# Substitutions in a nanobody modelled against a HIRAN protein

The surface covered by the starting nanobody consisted mainly of β-strands, with a helix and a loop at its edges, and it mixed hydrophobic side chains, charged groups and accessible backbone. It belonged to a HIRAN protein from Candidatus Competibacteraceae, whose sequence here may represent a single domain.

Target sequence: MQPTRRLLLQWLPSLPLLGALARPALAQPTPRKLLMNQFRVAGLAYYDAKTVIHRMQAGDPLRLVAEPTNPHDEFAVEIWHGEHKLGYVPRSDNRHLSRLLRQGATLAGEVWEADPDATVWERVRAKIYLIV

Starting nanobody (VHH) sequence: QVQLQESGGGLVQAGGSLRLSCAASGTIGDVYFTGWYRQAPGKQREWVAGIYSNGYETYADFVKGRFTISRDNAKNTVFLQMNSLKPEDTAVYYCNREDRGGYPELWPWGKGTQVTVSS

Folding the sequences together gives this model.
Amino acid sequence: MQPTRRLLLQWLPSLPLLGALARPALAQPTPRKLLMNQFRVAGLAYYDAKTVIHRMQAGDPLRLVAEPTNPHDEFAVEIWHGEHKLGYVPRSDNRHLSRLLRQGATLAGEVWEADPDATVWERVRAKIYLIV
Amino acid sequence: QVQLQESGGGLVQAGGSLRLSCAASGTIGDVYFTGWYRQAPGKQREWVAGIYSNGYETYADFVKGRFTISRDNAKNTVFLQMNSLKPEDTAVYYCNREDRGGYPELWPWGKGTQVTVSS
Repeated sequence: MQPTRRLLLQWLPSLPLLGALARPALAQPTPRKLLMNQFRVAGLAYYDAKTVIHRMQAGDPLRLVAEPTNPHDEFAVEIWHGEHKLGYVPRSDNRHLSRLLRQGATLAGEVWEADPDATVWERVRAKIYLIV
Repeated sequence: QVQLQESGGGLVQAGGSLRLSCAASGTIGDVYFTGWYRQAPGKQREWVAGIYSNGYETYADFVKGRFTISRDNAKNTVFLQMNSLKPEDTAVYYCNREDRGGYPELWPWGKGTQVTVSS
């Protein structure tokens, strides 16, 4: 069935004839976001989450900063909300994210859940998307 | 080091439009993310919209459908088109930028640009 799809595509060349006269230099596919990971931010109690938790909203961007110089984990990835460090990507989720960041991939971090009433180490959950 | 300057604010009636600009100058790095933020009197700064280096746009829920972020790489400028403005959009608007491989953890905020929406 797959090889016959290529033969059936002979109908498609007749559709774009007028479009071949102008190719926009800036035409690009719409970026797709692929869910990679979701987790509770690690280390929240040690950093600045308490400073920002009451203004944090679901969907807020989170910055991801690879920290290959970390003496305890070369795959450590810091998580920031604006100028405030929240903590880290958990070790269980960090190896592939660190590698992607260091090779220039676009990772979009977002606040998934921010609960100021939770215990201090459970207040922030994040989603990480790969943008392709 | 990148220096950012916001412009395009002003006074506009409810339902009106404004286009803000965020011009970058200085040593230009490899841009990762540019965001627009706003701060109303007596409130904390909040995120409004952002654009990633590959063109992916993201918006806070309270501005979806009304605001559009865009980029002109030739001029190192990011824009925020604000349509259907409401009095609650009144704030000082700031941009900030994150470069790949840089250390912008503590980038100083600029002066911002005032947007005032009257009834």

Every structure and every gain, loss or lack of change described here was estimated by computation, not measured. Each candidate was made from, and compared with, the best design up to that point, called the working design. Residues are numbered sequentially along each chain, without an antibody numbering scheme, and substitutions always refer to the nanobody.

## 1. Y32M and Y56L

Y32M with Y56L was predicted to be damaging. Nanobody Y32, in CDR1, had rested on target T106 and hydrogen-bonded to the backbone of target L107. Y56, in CDR2, had lain against target P31, K33 and I131, with a hydrogen bond to K33. Both replacements lacked the ring and hydroxyl, and the candidate could not be placed reliably, so their separate effects were unknown.

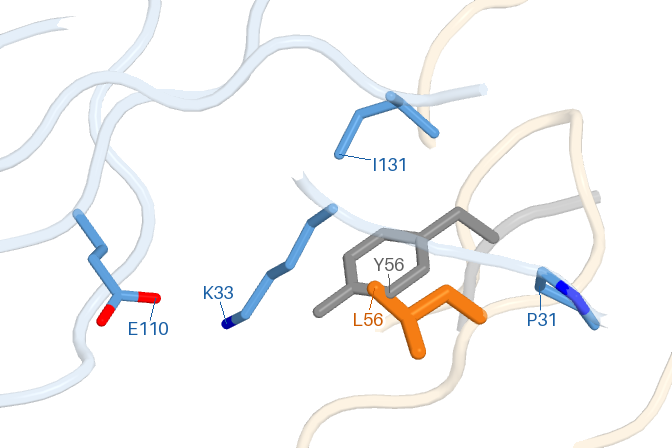
Y56L is shown near target P31, K33 and I131, with the old side chain gray, the new one orange and target residues blue. In every panel, a dashed line is a polar contact in that particular model; the description keeps to bonds found in a majority of the models.

## 2. Y32L and G55L

Predicted affinity fell with Y32L and G55L, and the binding orientation was uncertain. Leucine at position 32 had no hydroxyl to offer the target backbone. In CDR2, G55 had only grazed target P31, but a bulky residue may have restricted the loop. Either change could have been responsible.

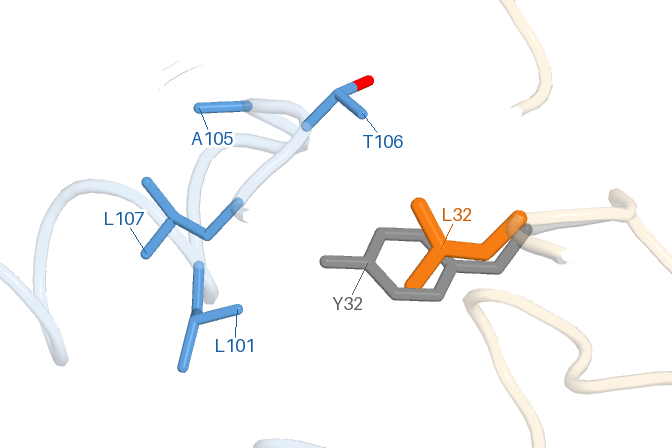
Y32L is shown beside target L101, A105, T106 and L107.

## 3. S53Y and N54D

The CDR2 pair S53Y and N54D was predicted to be severely damaging. S53 had scarcely reached target T106, whereas N54 had packed against target T106 and I131 and hydrogen-bonded to the I131 backbone. No dependable pose emerged. Aspartate lacks asparagine's hydrogen-bond donor, and tyrosine needs far more room than serine, so both were plausible causes.

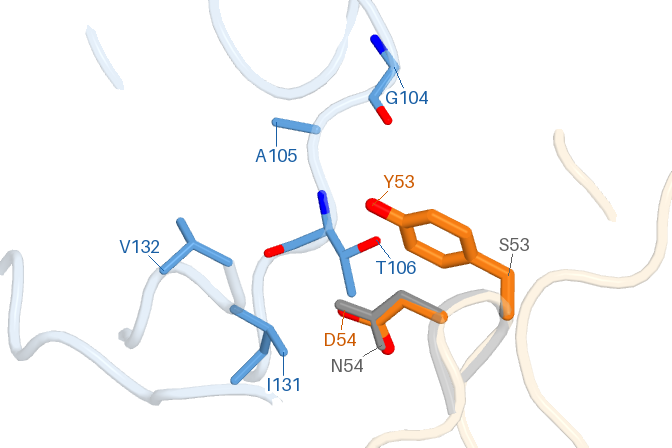
N54D and S53Y are shown near target T106 and I131, with the candidate superimposed on the earlier pose.

## 4. L106A

L106A, in CDR3, was predicted to be advantageous and entered the working design. Neither the leucine nor the alanine touched the target consistently, so direct contacts did not explain the gain. The smaller side chain may have let the loop settle differently.

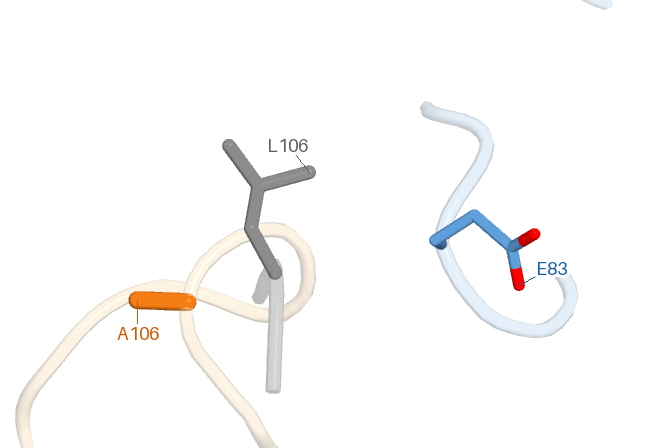
L106A is shown with target E83.

## 5. D99N

D99N was predicted to be tolerated, with no clear change, and was not retained. This CDR3 position hydrogen-bonded to target R63 through its backbone in both versions, which probably made the side-chain charge unimportant. Nanobody W107 lost its contact with R63 at no evident cost.

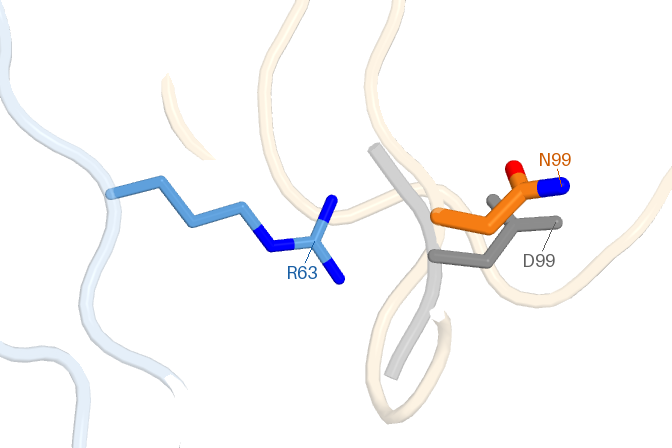
D99N is shown beside target R63.

## 6. F33V

With F33V alone, predicted affinity fell sharply. The CDR1 phenylalanine had lain against target P61, and the valine candidate had no well-defined pose. Aromatic rings stack favorably on proline, and a short, branched side chain was probably unable to supply that surface.

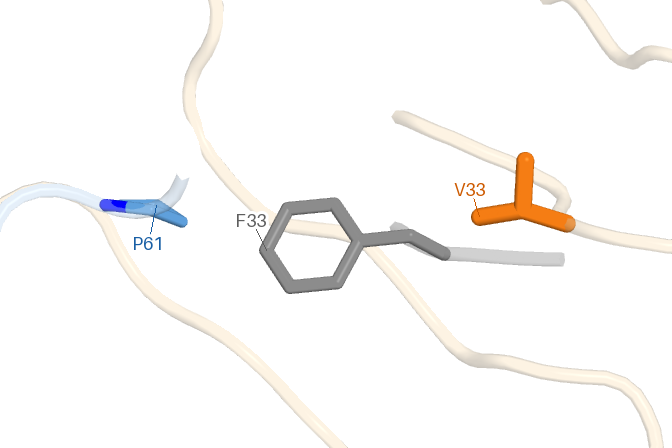
F33V is shown beside target P61.

## 7. E98Q and D99Q

Predicted affinity rose when E98Q and D99Q removed neighboring negative charges from CDR3, and both were carried forward. Q98 still lay against target R63 but gave up the glutamate's salt bridge. Position 99 lost its backbone hydrogen bond to R63, and nanobody W107 no longer touched that arginine.

Elsewhere, nanobody R100 gained a hydrogen bond to the backbone of target A105, and nanobody Y103 gained one to target E78. This suggested a loop rearrangement worth more than the lost salt bridge, although neither substitution could be credited individually.

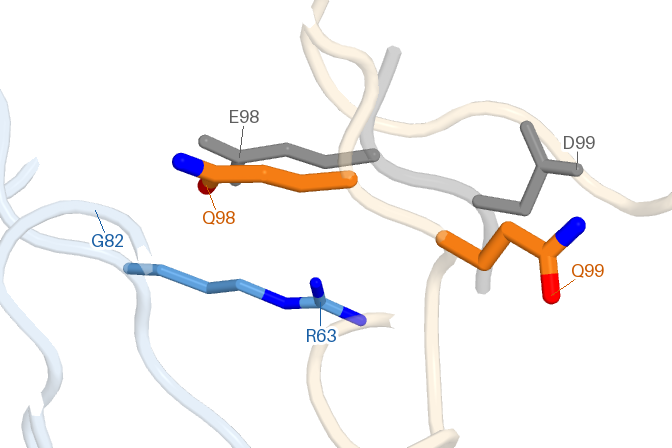
E98Q and D99Q are shown near target R63 and G82.

## 8. G102L and Y103K

Combining G102L and Y103K in CDR3 lowered predicted affinity. Y103 had hydrogen-bonded to target E78 and packed against E78 and W80; lysine formed a salt bridge to E78 but lost the packing. Position 102 exchanged a marginal contact with target V65 for one with R63.

Nanobody Y32 and W107 replaced Q98 and P104 against target R63. In the framework, Q44 gained a hydrogen bond to target R55, while R45 lost a salt bridge to target E83. The new charge pair apparently did not offset the other changes.

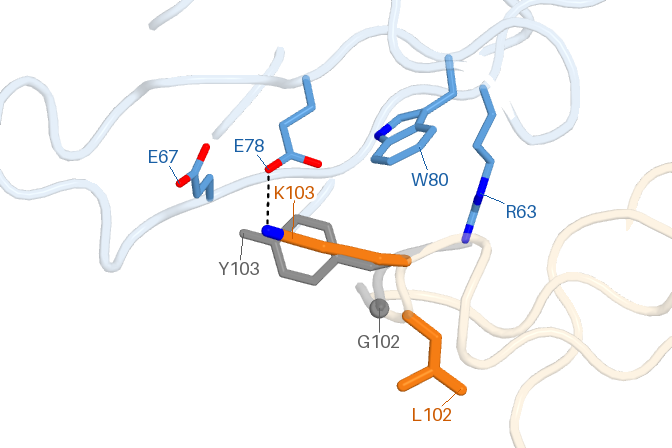
Y103K and G102L are shown near target R63, E78 and W80.

## 9. Y32F

Y32F, which removed only a hydroxyl, was predicted to be damaging. The ring stayed on target T106, but the hydrogen bond to the target L107 backbone disappeared, as did the bond from nanobody R100 to target A105. The hydroxyl therefore appeared to help anchor the nanobody, consistent with the earlier methionine and leucine candidates.

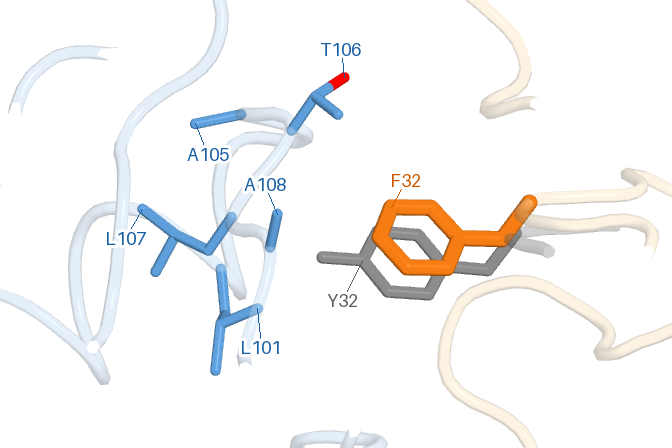
Y32F is shown beside target A105, T106 and L107.

## 10. Y56W and G102Y

A large fall in predicted affinity followed Y56W and G102Y. Tryptophan covered the same target residues as Y56, namely P31, K33 and I131, and position 102 still only brushed target V65. Nanobody Y103 lost its hydrogen bond to target E78, P104 moved from target R63 to V65, and Q44 gained a hydrogen bond to target R55. The added bulk may have displaced CDR3, but these shifts did not clearly account for so large a loss.

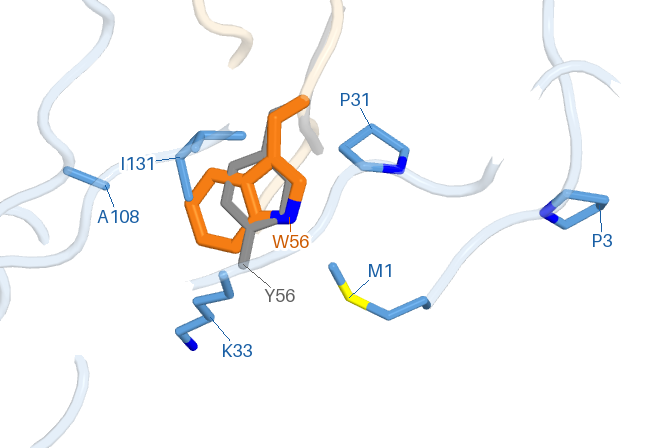
Y56W is shown among target P31, K33 and I131.

## 11. Y32V and Y52R

Y32V together with Y52R was predicted to be highly damaging, and no reliable arrangement of the complex was found. The two tyrosines had both packed against target T106, with Y52, in CDR2, also covering target A108. Valine could not replace the hydrogen bond of Y32, and a charged arginine was probably ill suited to the small, uncharged side chains under Y52.

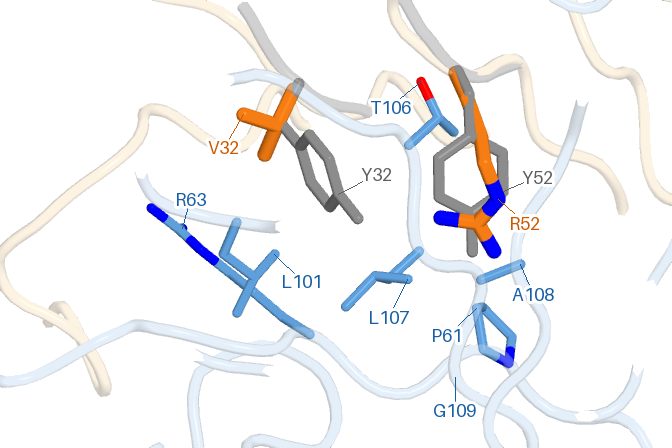
Y52R and Y32V are shown near target T106, L107 and A108, with the candidate overlaid on the earlier pose.

## 12. Y52F and P104Y

Predicted affinity fell steeply with Y52F and P104Y, and the pose was again unresolved. Phenylalanine preserved the ring that had covered target T106 and A108. Nanobody P104 had sat against target R63 and W80, and replacing it both added bulk and freed the CDR3 backbone. That was the more drastic chemical change, although a role for the Y52 hydroxyl could not be excluded.

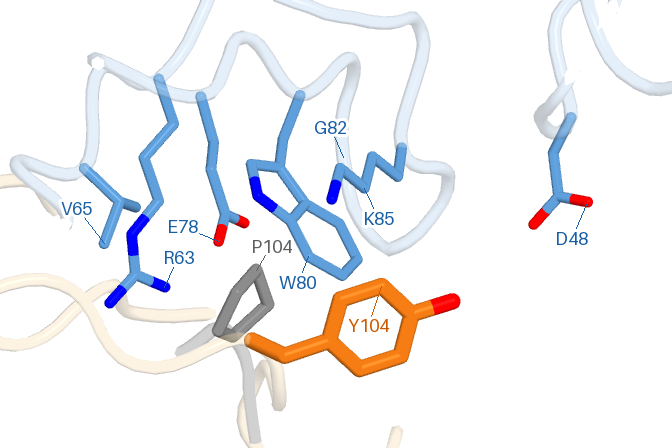
P104Y is shown near target R63, V65 and W80, with the candidate placed on the earlier pose.

## 13. Y32D and Y103W

The candidate carrying Y32D and Y103W had lower predicted affinity. Aspartate made no lasting contact, forfeiting both the packing on target T106 and the bond to the target L107 backbone. Tryptophan still lay against target E78 and W80 but did not hydrogen-bond to E78. Each position thus lost a polar contact, and both may have contributed.

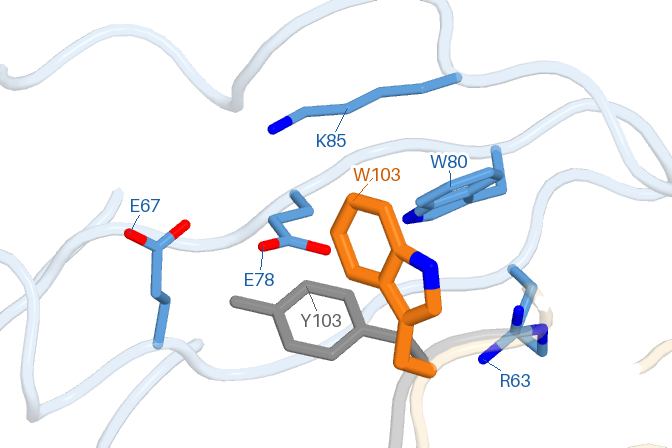
Y103W is shown near target R63, E78 and W80.

## 14. R100A

The single substitution R100A was predicted to be strongly damaging. This CDR3 arginine had packed against target G104 and hydrogen-bonded to the backbone of target A105, while alanine engaged neither. Nanobody P104 also slid from target R63 to V65. A long side chain able to donate hydrogen bonds probably tethered CDR3 to this target loop.

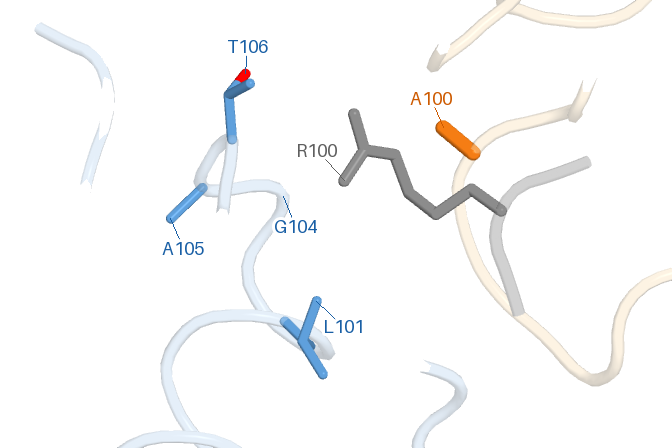
R100A is shown near target G104, A105 and T106.

## 15. Y103W and P104M

Y103W paired with P104M brought a steep fall in predicted affinity. This time the tryptophan had no persistent target contact, and methionine lay against target V65 instead of the proline's partners, R63 and W80. Because W103 had kept its packing when P104 was present, the proline may have helped hold its neighbor in place.

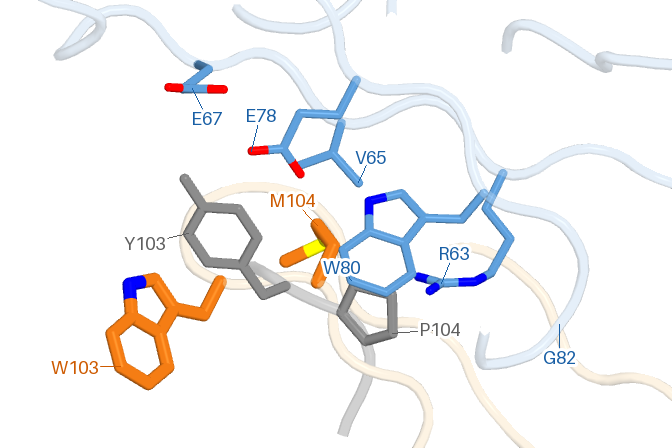
P104M and Y103W are shown near target R63, V65, E78 and W80.

## 16. Y103R and W107D

Y103R and W107D were predicted to be advantageous together, and both joined the working design. R103 formed a salt bridge to target E78 while packing against target V65 and W80, a combination the lysine had not achieved. In place of a CDR3 tryptophan with no stable contact, D107 formed a salt bridge to target R63.

Nanobody Q44 gained a hydrogen bond to target R55, P104 left target R63 and touched E83, and W109 lost contact with E83. Matching both target charges plausibly explained the gain, but the shares of the two substitutions were not separated.

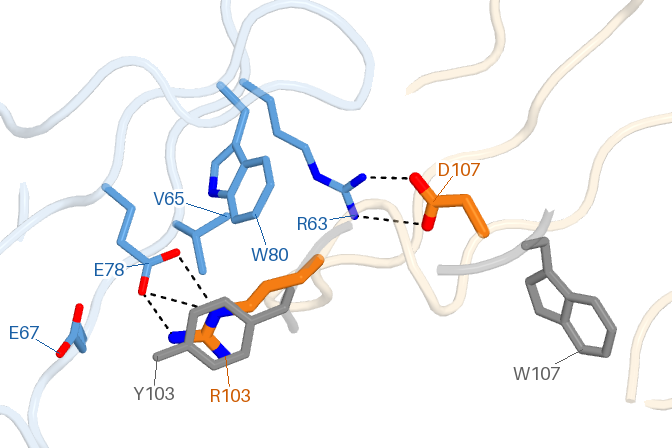
Y103R and W107D are shown near target R63, V65, E78 and W80.

## 17. F33L and G101N

Predicted affinity fell with F33L and G101N. Leucine did not maintain the contact with target P61, and framework W47 lost its packing against target D60. In CDR3, G101 had only skimmed target V65, whereas asparagine hydrogen-bonded to the backbone of target A66. Nanobody P104 regained contact with target R63, but Q99 lost the backbone bond to R63 seen in the working design. Given the F33V result, removal of the ring was a likely contributor.

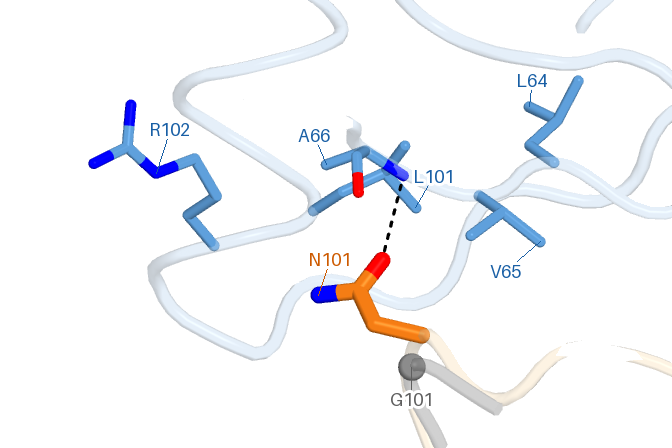
G101N is shown near target L64, V65 and A66.

## The final design and what the target favored

The best design was candidate 16, carrying E98Q, D99Q, Y103R, L106A and W107D, all in CDR3. Its interface was modelled with confidence, and its predicted affinity was far higher than that of the starting nanobody.

Final nanobody sequence: QVQLQESGGGLVQAGGSLRLSCAASGTIGDVYFTGWYRQAPGKQREWVAGIYSNGYETYADFVKGRFTISRDNAKNTVFLQMNSLKPEDTAVYYCNRQQRGGRPEADPWGKGTQVTVSS

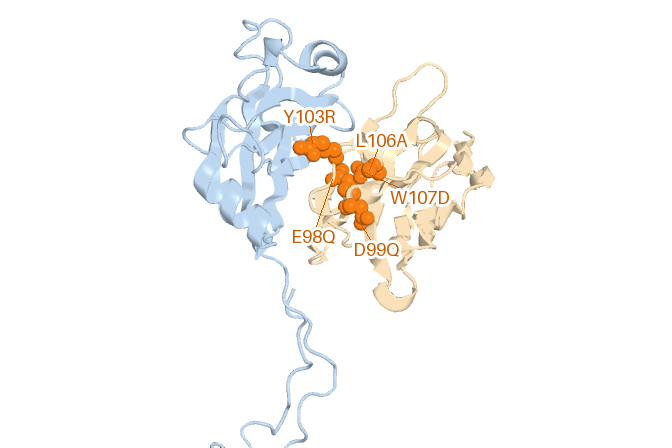
The whole final complex is shown with the target pale blue, the nanobody pale orange and side chains that differ from the start as orange spheres.

The predictions favored a tyrosine at nanobody position 32, with its ring on target T106 and its hydroxyl toward the L107 backbone. They also favored phenylalanine at 33 against target P61, and arginine at 100 reaching the backbone of the target loop at G104 and A105. Single substitutions supported each of these. Nanobody Y52, N54 and Y56 covered target T106, A108, I131, P31 and K33, although the case for keeping them rested on paired changes. Framework Q44 and W47, never varied, extended the interface to target R55, D60 and P61.

In CDR3, the predictions favored neutral glutamines at 98 and 99, a small residue at 106, proline at 104 against target W80, and complementary charges: arginine at 103 for target E78 and aspartate at 107 for target R63. They argued against removing the Y32 hydroxyl, the F33 ring or the R100 side chain. Less directly, they disfavored replacing P104 or enlarging the small residues at nanobody positions 53, 55, 101 and 102.